# Nanobody substitutions against a Corynebacterium molybdopterin synthase sulfur carrier subunit

The starting design is a nanobody that meets its target, the molybdopterin synthase sulfur carrier subunit from Corynebacterium, with all three CDR loops and part of its framework. All structures and outcomes here are computed predictions, untested by experiment.

Target sequence: MRPITVRFFAAAADAAGTSETTLEIPENAQLAEALDLLEQRFPSLASIHPHCTVFINDAHTENQDLSDARTMDILPPFAGG

Starting nanobody: QVQLVESGGGLVQPGGSLRLSCAASGFTFSSYSMNWYRQVPGQGLEWVTSITKDDSITYADSVKGRFTVSRDNPKSTVSLQMNSLKPEDTGVYYCMAKNRDPDLEVHWGQGTQVTVSS

Predicted complex (target, then binder):
């Protein structure tokens, strides 16, 4: 288990009740595992979790492997502007 | 006021190349990660590439090896070189700027049309 910084933007921050937290994840965590752990701590995220945009280390990624992740940003789904 | 202005779009045949540019103003460009997204009418927004403030780069699998992103912080620009273009690359290309600070807004450009057609 190792810490990563999680940041919540806009509606995600409203749902989480904070703009930032530290999350303990497995060394070889997958994105889905990390999102499940977040939802366990912040159940209100269930309403946006499947559709949120995730940035890892300040970049958008489709990679599920978080082995190199230091930060994770949670954004609400993009609605075309 | 913040502006992101994309340019360089156009009509090109399959196998051709285009270079998109995004000019930024009204914010501290060097502290933002820059992103390219694209949208085909009637479909969702698709991520294309990201380049962080520290010059770390990621690409969507569909564009790897064909597209190259770069940034020029003194000129406040991000560019996208698109080679070996395919009809499925057709769409409106948007640049987007994101800071790590959740209190700073995400910024979007107005988009530039890329059409790949024989």
């Amino acid at each position: 288990m190792r810490p990563i910084t999680v940041r919540f933007f806009a509606a995600a921050a409203d749902a989480a009740g904070t703009s930032e937290t530290t999350l303990e994840i497995p060394e070889n965590a997958q994105l889905a595992e990390a999102l499940d752990l977040l939802e366990q701590r912040f159940p209100s995220l269930a309403s946006i979790h499947p559709h949120c945009t995730v940035f890892i280390n300040d970049a958008h990624t489709e990679n599920q492997d978080l082995s190199d992740a230091r930060t994770m940003d949670i954004l609400p789904p993009f609605a075309g502007g | 006021q913040v502006q992101l202005v994309e340019s360089g779009g156009g009509l090109v045949q399959p196998g051709g190349s285009l270079r998109l540019s995004c000019a930024a103003s009204g914010f501290t460009f060097s502290s933002y990660s820059m992103n390219w997204y694209r949208q085909v009418p009637g479909q969702g927004l698709e991520w294309v590439t990201s380049i962080t403030k520290d010059d770390s780069i990621t690409y969507a699998d569909s564009v790897k090896g064909r597209f190259t992103v770069s940034r020029d912080n003194p000129k406040s620009t991000v560019s996208l070189q698109m080679n070996s273009l395919k009809p499925e690359d057709t769409g409106v290309y948007y640049c987007m700027a994101k800071n790590r600070d959740p209190d700073l807004e995400v910024h979007w450009g107005q988009g530039t049309q890329v059409t790949v057609s024989s």

Numbering runs sequentially along each chain, without an antibody scheme. The binder's CDR3 lies across the target's strands, where its K98 touches the target's F9, F55 and L75 and forms a salt bridge with D73. CDR1 and CDR2 hydrogen-bond to the backbone of a target loop at D58 and H60. The binder's framework residues Y37, L45 and W108 gather around the target's F78.

Each variant is built from, and compared with, the incumbent: the best design so far.

## K98 to F, L104 to Q

With K to F at position 98 and L to Q at position 104, both in CDR3, predicted binding drops sharply. The variant has no reliable placement on the target. Phenylalanine is hydrophobic like lysine's stem but cannot pair with the target's D73. That loss seems a likelier cause than replacing L104, which only grazes the target's F9.

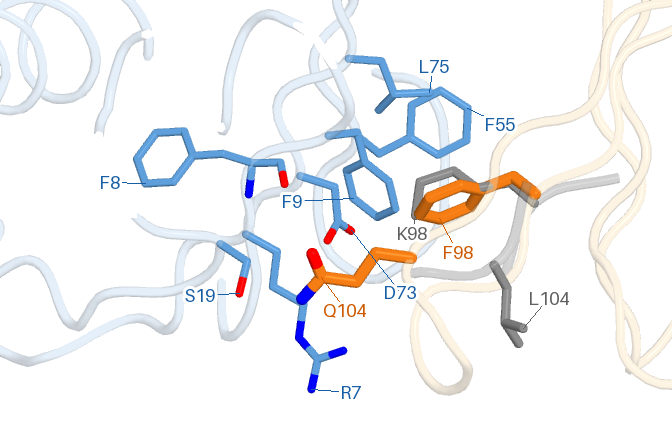
K to F at position 98 and L to Q at position 104 near target F9, F55 and D73, with old side chains gray, new ones orange and target residues blue. These views use one predicted model apiece and draw its polar contacts as dashes; the text counts only contacts that most of the models share.

## R100 to K, P102 to L

CDR3 receives R to K at position 100 and P to L at position 102, and the predicted outcome is a steep decline. No clear binding arrangement emerges. Lysine keeps the charge that pairs with the target's D58, whereas leucine removes a rigid ring resting against the target's R7, F9 and S19, possibly loosening the loop.

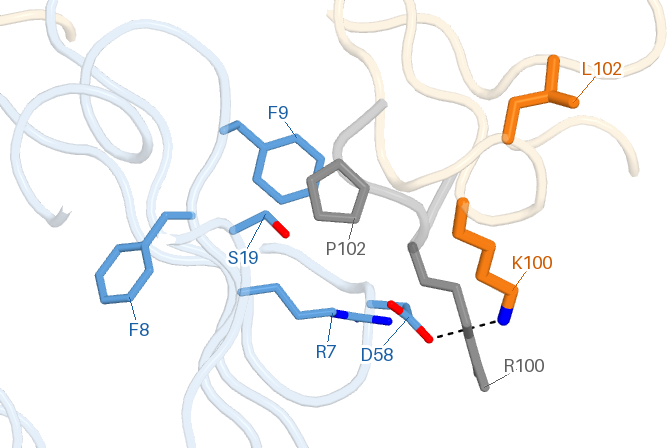
R to K at position 100 and P to L at position 102, near target R7, F9, S19 and D58.

## S33 to Y, N35 to K

With S to Y at position 33 and N to K at position 35, the modelled complex seems far more loosely bound. Its geometry is uncertain. In the incumbent's CDR1, S33 hydrogen-bonds to the target's D58 backbone and N35 touches the target's F55. Both replacements are larger and may not fit.

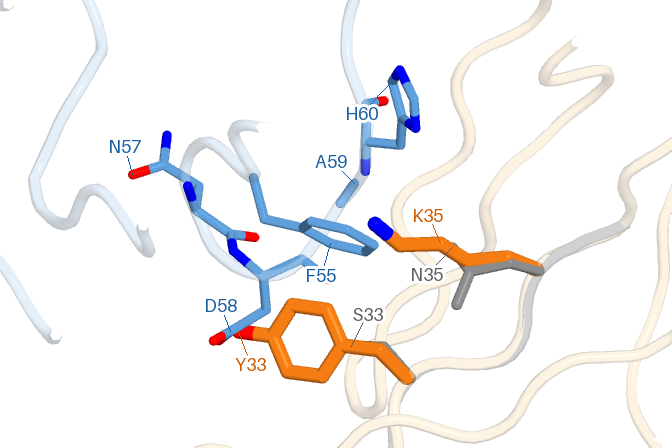
S to Y at position 33 and N to K at position 35, laid onto the earlier pose near target F55 and D58.

## T52 to P, R100 to K

With T to P at position 52 and R to K at position 100, predicted binding goes up. In CDR2, proline keeps threonine's contacts with the target's D58 and A59 and may stiffen the loop. Arginine had put its positive charge near the target's R7; lysine instead makes a backbone hydrogen bond with that residue. The salt bridge to the target's D58 passes from binder position 100 to K98.

Neither substitution can claim the gain alone, though lysine's presence here points toward L102 as the earlier liability. This variant becomes the incumbent.

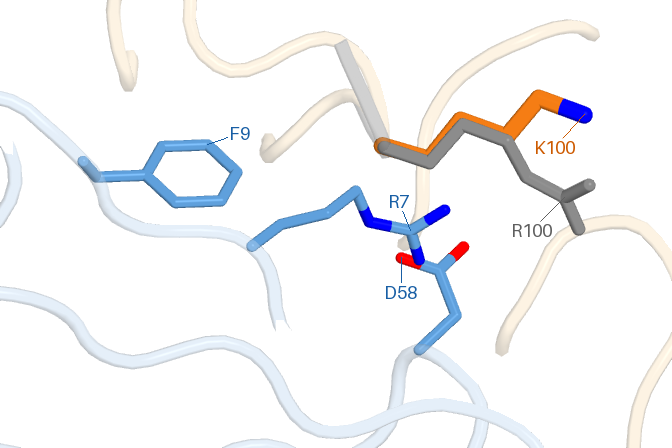
R to K at position 100, near target R7, F9 and D58.

## N35 to E, S50 to T

The binder receives N to E at position 35 and S to T at position 50, and predicted binding declines greatly. The model cannot settle on a placement. Glutamate may be poorly solvated beside the target's F55. In CDR2, S50 lies against the target's A59 and hydrogen-bonds to its H60 backbone, so even threonine's extra methyl could crowd it.

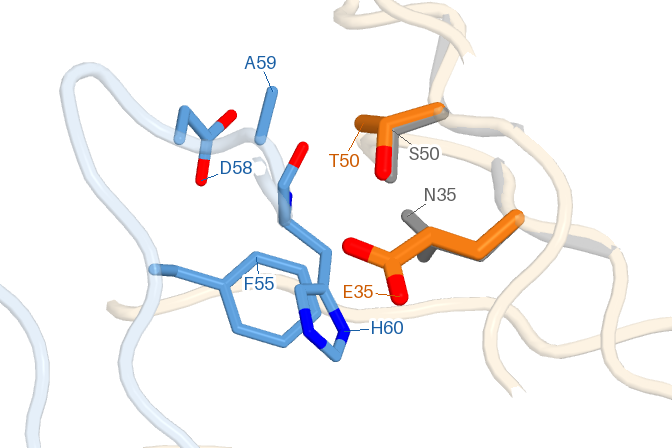
N to E at position 35 and S to T at position 50, laid onto the earlier pose near target F55, A59 and H60.

## S56 to N, N99 to Y

With S to N at position 56 and N to Y at position 99, the predicted complex seems much looser. Its arrangement is unresolved. The original residues only brush the target's A59 and F9, respectively, so the contacts do not explain the loss.

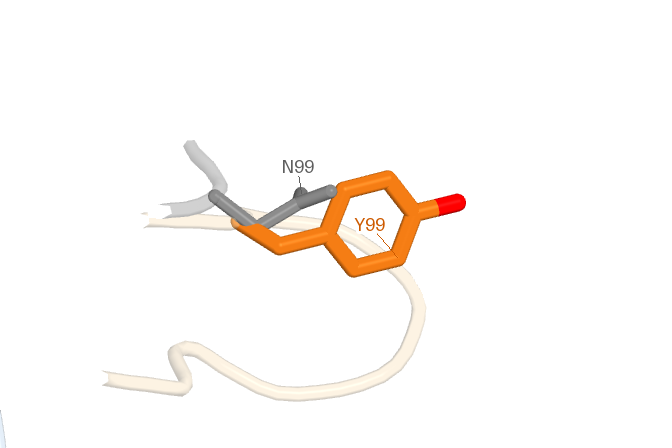
N to Y at position 99, with no target residue close enough to draw.

## K98 to L, K100 to R

With L replacing K at position 98 and R replacing K at position 100, predicted binding falls a long way. No trustworthy pose results. Arginine merely restores the starting residue, so suspicion falls on leucine, which cannot form salt bridges with the target's D58 and D73.

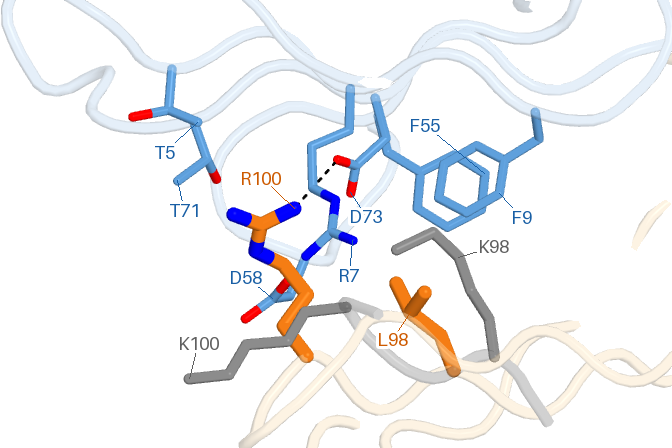
K to L at position 98 and K to R at position 100, near target R7, F55, D58 and D73.

## N35 to L, K100 to N

The substitutions are N to L at position 35 and K to N at position 100, and the predicted outcome is a large decline. Docking is uncertain. Leucine might seem suited to the target's F55, but it gives up asparagine's polar amide. N100 removes a positive charge near the target's D58. Either could matter.

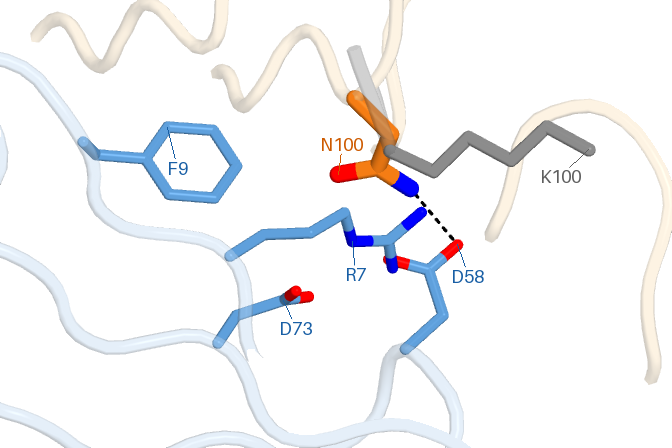
K to N at position 100, near target R7, D58 and D73.

## S33 to R, S50 to L

With S to R at position 33 and S to L at position 50, the modelled complex seems far less tightly bound. It has no dependable geometry. Both serines hydrogen-bond to the target's backbone, at D58 and H60, and bulkier residues probably prevent so close an approach.

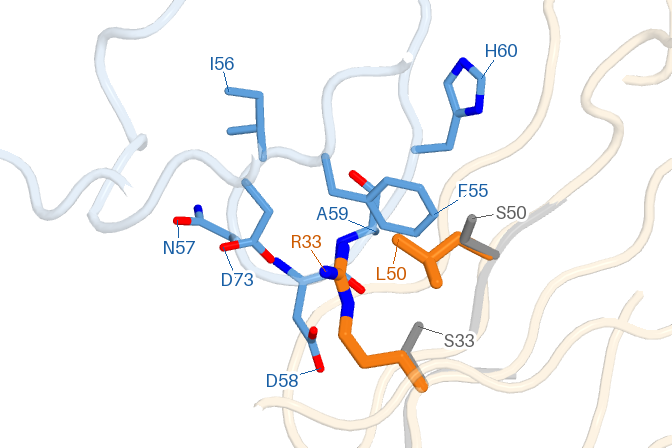
S to R at position 33 and S to L at position 50, laid onto the earlier pose near target D58, A59 and H60.

## S33 to Y, P102 to E

With S to Y at position 33 and P to E at position 102, predicted binding goes down steeply. The placement is unclear. Tyrosine again may crowd the target's D58. Glutamate could in principle pair with the target's R7, but it sacrifices proline's nonpolar contact with F9.

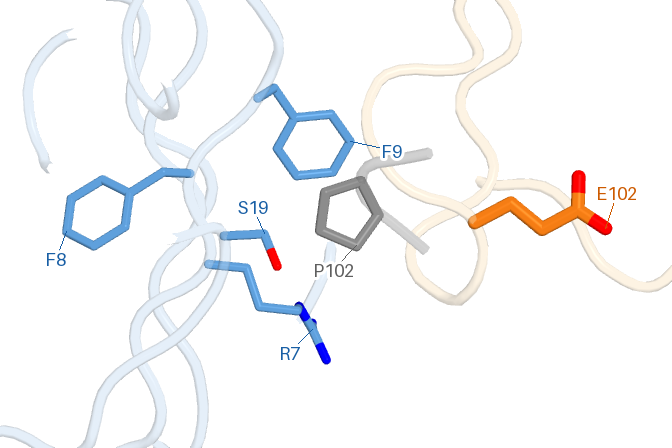
P to E at position 102, laid onto the earlier pose near target R7, F9 and S19.

## K100 to R, P102 to D

CDR3 receives K to R at position 100 and P to D at position 102, and predicted binding suffers a major decline. R100 keeps the backbone hydrogen bond with the target's R7 and touches D58, but again brings like charges together at R7. D102 has no lasting contact with the target, while the binder's L104 settles against the target's F9. Proline's contacts thus appear hard to replace.

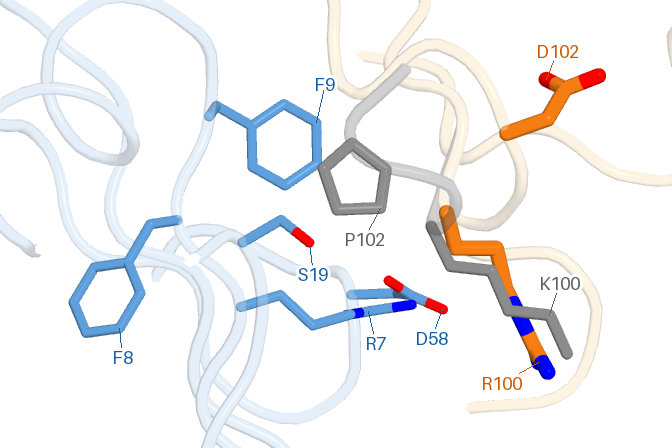
K to R at position 100 and P to D at position 102, near target R7, F9 and D58.

## S33 to K, D101 to E

With S to K at position 33 and D to E at position 101, the predicted complex seems much more loosely bound. No convincing pose appears. D101 in CDR3 only skims the target's F9. Lysine would complement the charge of the target's D58, but serine's small size and backbone hydrogen bond may matter more.

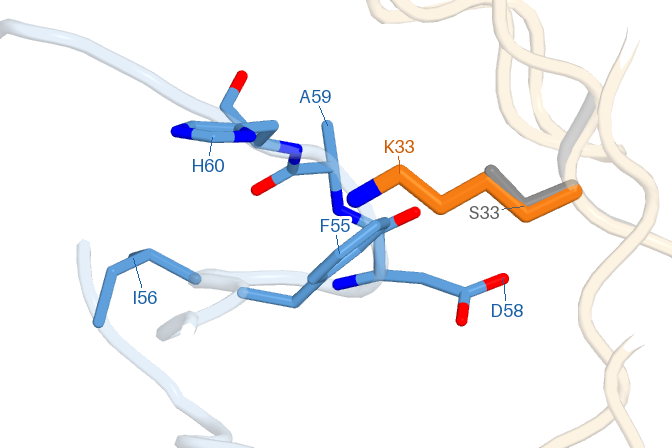
S to K at position 33, laid onto the earlier pose near target F55, D58 and A59.

## K98 to R, P102 to S

With K to R at position 98 and P to S at position 102, predicted binding drops heavily. The complex is poorly defined. Arginine preserves the charge, but its broad tip may not fit among the target's F9, F55 and L75. The loss of proline from beside the target's R7 and F9 could equally be responsible.

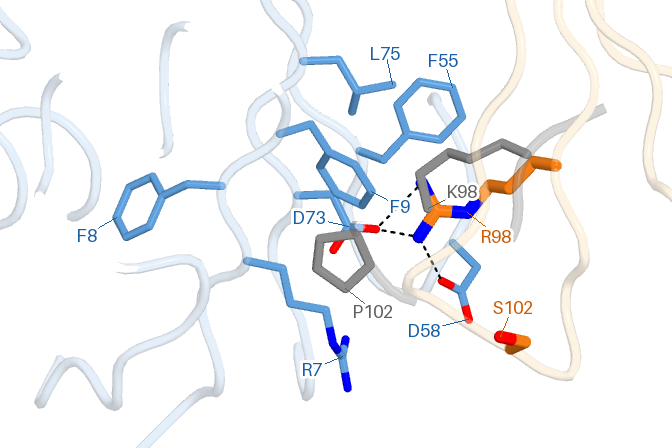
K to R at position 98 and P to S at position 102, near target R7, F9, F55 and D73.

## S33 to N, D55 to Q

The binder receives S to N at position 33 and D to Q at position 55, and the predicted result is a severe decline. The pose is unreliable. In the incumbent, D55 of CDR2 forms a salt bridge with the target's R70, which neutral glutamine cannot do. Even asparagine may also be too large beside the target's D58.

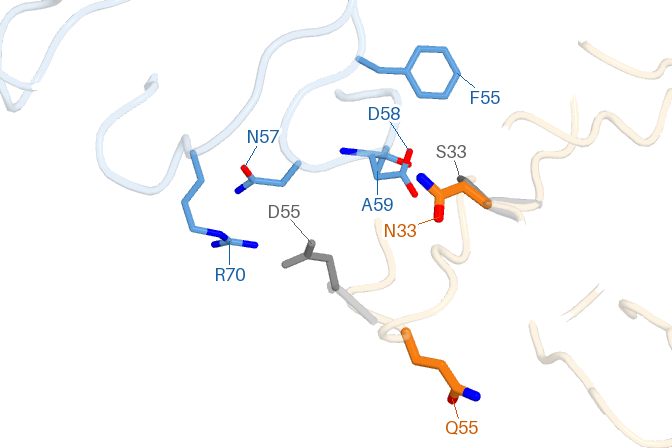
S to N at position 33 and D to Q at position 55, laid onto the earlier pose near target D58 and R70.

## D55 to E, N99 to S

With D to E at position 55 and N to S at position 99, the modelled complex seems more tightly bound. The longer glutamate keeps the salt bridge to the target's R70 and adds contact with N57, despite nearing the like-charged D58. Serine, like asparagine, only grazes the target's F9. The binder's T58 also gains contact with the target's A59, and its K100 with the target's D58.

Glutamate's reach is a plausible explanation, but serine may contribute. Both carry forward into the new incumbent.

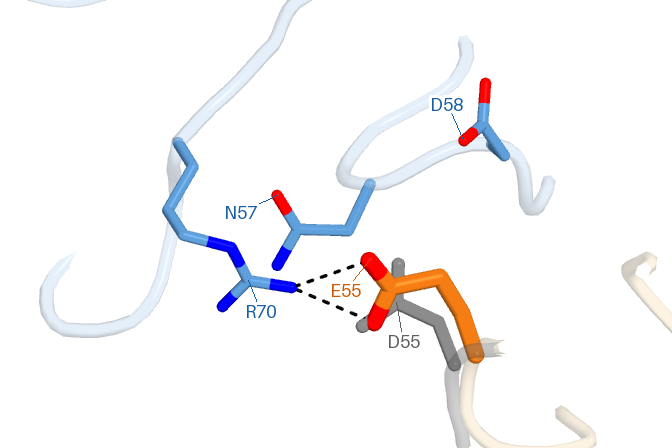
D to E at position 55, near target N57, D58 and R70.

## E55 to W, P102 to K

With E to W at position 55 and P to K at position 102, predicted binding falls sharply. Neither new residue stays in contact with the target, so the bridge to its R70 and proline's contacts disappear. The binder's S33 and Y37 also lose their hydrogen bonds to the target's D58 and H60. New contacts, from binder Y94 to target F78 and binder L104 to target R7 and F9, apparently do not compensate.

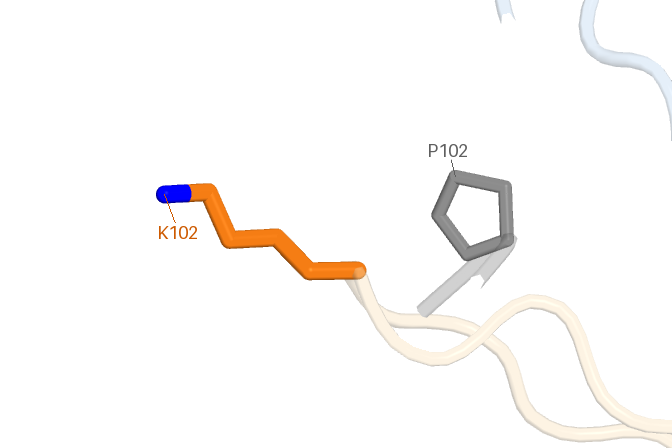
P to K at position 102, with the old binder laid onto the new pose and no target residue close enough to draw.

## T58 to P, M96 to L

The substitutions are T to P at position 58 and M to L at position 96, and the predicted outcome is a large decline. In CDR2, proline still touches the target's A59 but, having no hydrogen to donate, loses the hydrogen bond to the H60 backbone. In CDR3, methionine spans the target's F55 and F78, while the shorter leucine reaches only F78. The framework also loses contact between W47 and the target's T61, and a backbone hydrogen bond between D61 and the target's E62.

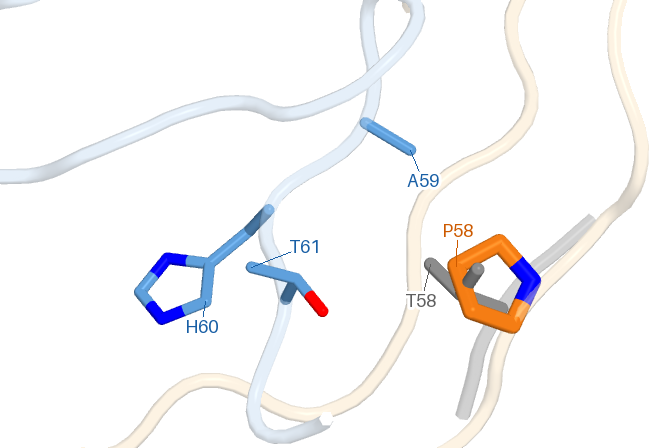
T to P at position 58, near target A59, H60 and T61.

## T58 to Y, K98 to Q

With T to Y at position 58 and K to Q at position 98, the predicted complex seems far looser. Its arrangement cannot be trusted. Glutamine lacks the charge to pair with the target's D58 and D73, and tyrosine may be too bulky to preserve threonine's hydrogen bond to the target's H60.

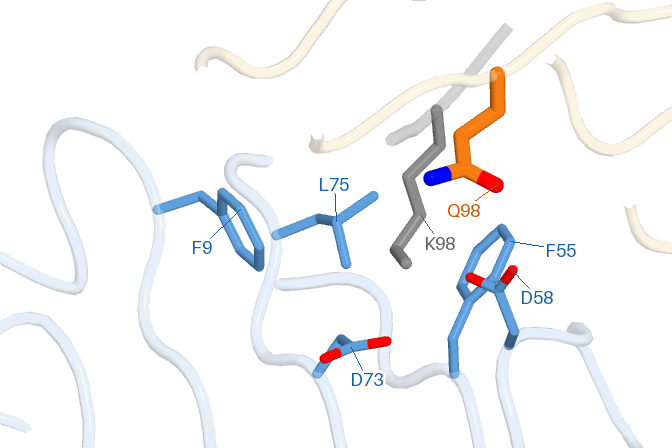
K to Q at position 98, near target F9, F55, D58, D73 and L75.

## S99 to W, K100 to Q

With S to W at position 99 and K to Q at position 100, predicted binding goes down greatly. The model finds no clear placement. In the incumbent, K100 now forms a salt bridge with the target's D58, which glutamine cannot keep. S99 hardly meets the target, although tryptophan's bulk could distort CDR3.

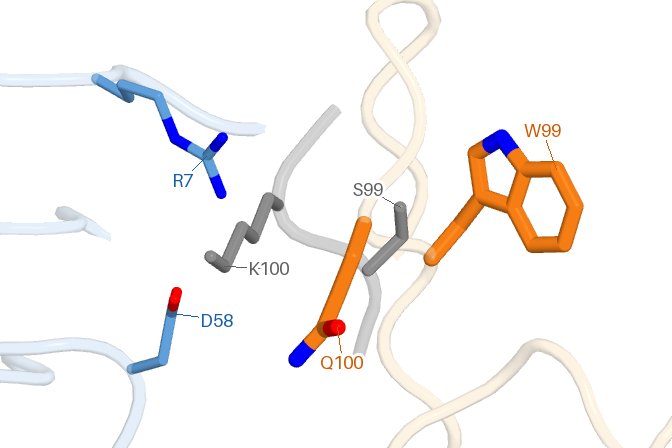
S to W at position 99 and K to Q at position 100, near target R7 and D58.

## What this target wants from a binder

The best design is the incumbent carrying P52, E55, S99 and K100. It is predicted to bind far better than the start, with moderate confidence in the modelled interface.

Final nanobody: QVQLVESGGGLVQPGGSLRLSCAASGFTFSSYSMNWYRQVPGQGLEWVTSIPKDESITYADSVKGRFTVSRDNPKSTVSLQMNSLKPEDTGVYYCMAKSKDPDLEVHWGQGTQVTVSS

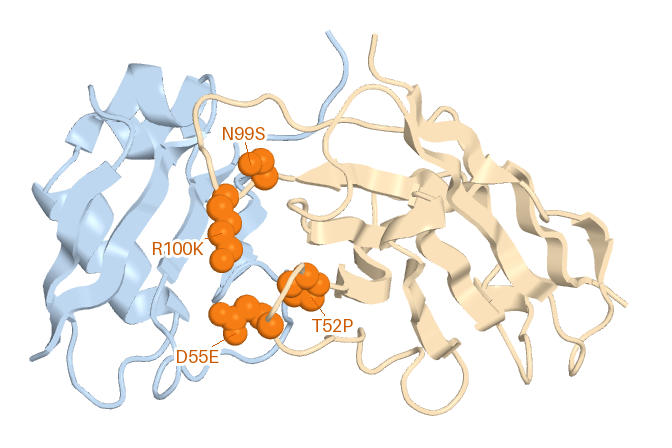
The final complex, with the target pale blue, the binder pale orange and side chains that differ from the start as orange spheres.

Because substitutions come in pairs, preferences at single positions are inferences. In CDR3, the predictions favor lysine at 98, its stem against the target's F9, F55 and L75 and its charge meeting D58 and D73. They also favor lysine at 100 beside the target's D58, rigid proline at 102 against its R7 and F9, and flexible methionine at 96 between its F55 and F78.

Along the target's D58 to H60 loop, the predictions favor small hydrogen-bonding residues at binder positions 33, 50 and 58, with proline accommodated at 52. An acidic residue at binder position 55 suits the target's R70. The binder's N35 stays against the target's F55, while framework Y37, L45, W47 and W108, never varied, supply hydrophobic contact around the target's H60 and F78.

The predictions argue against enlarging binder residues 33, 35 or 50, placing a large aromatic at 99, removing the charges at 55, 98 or 100, or replacing P102.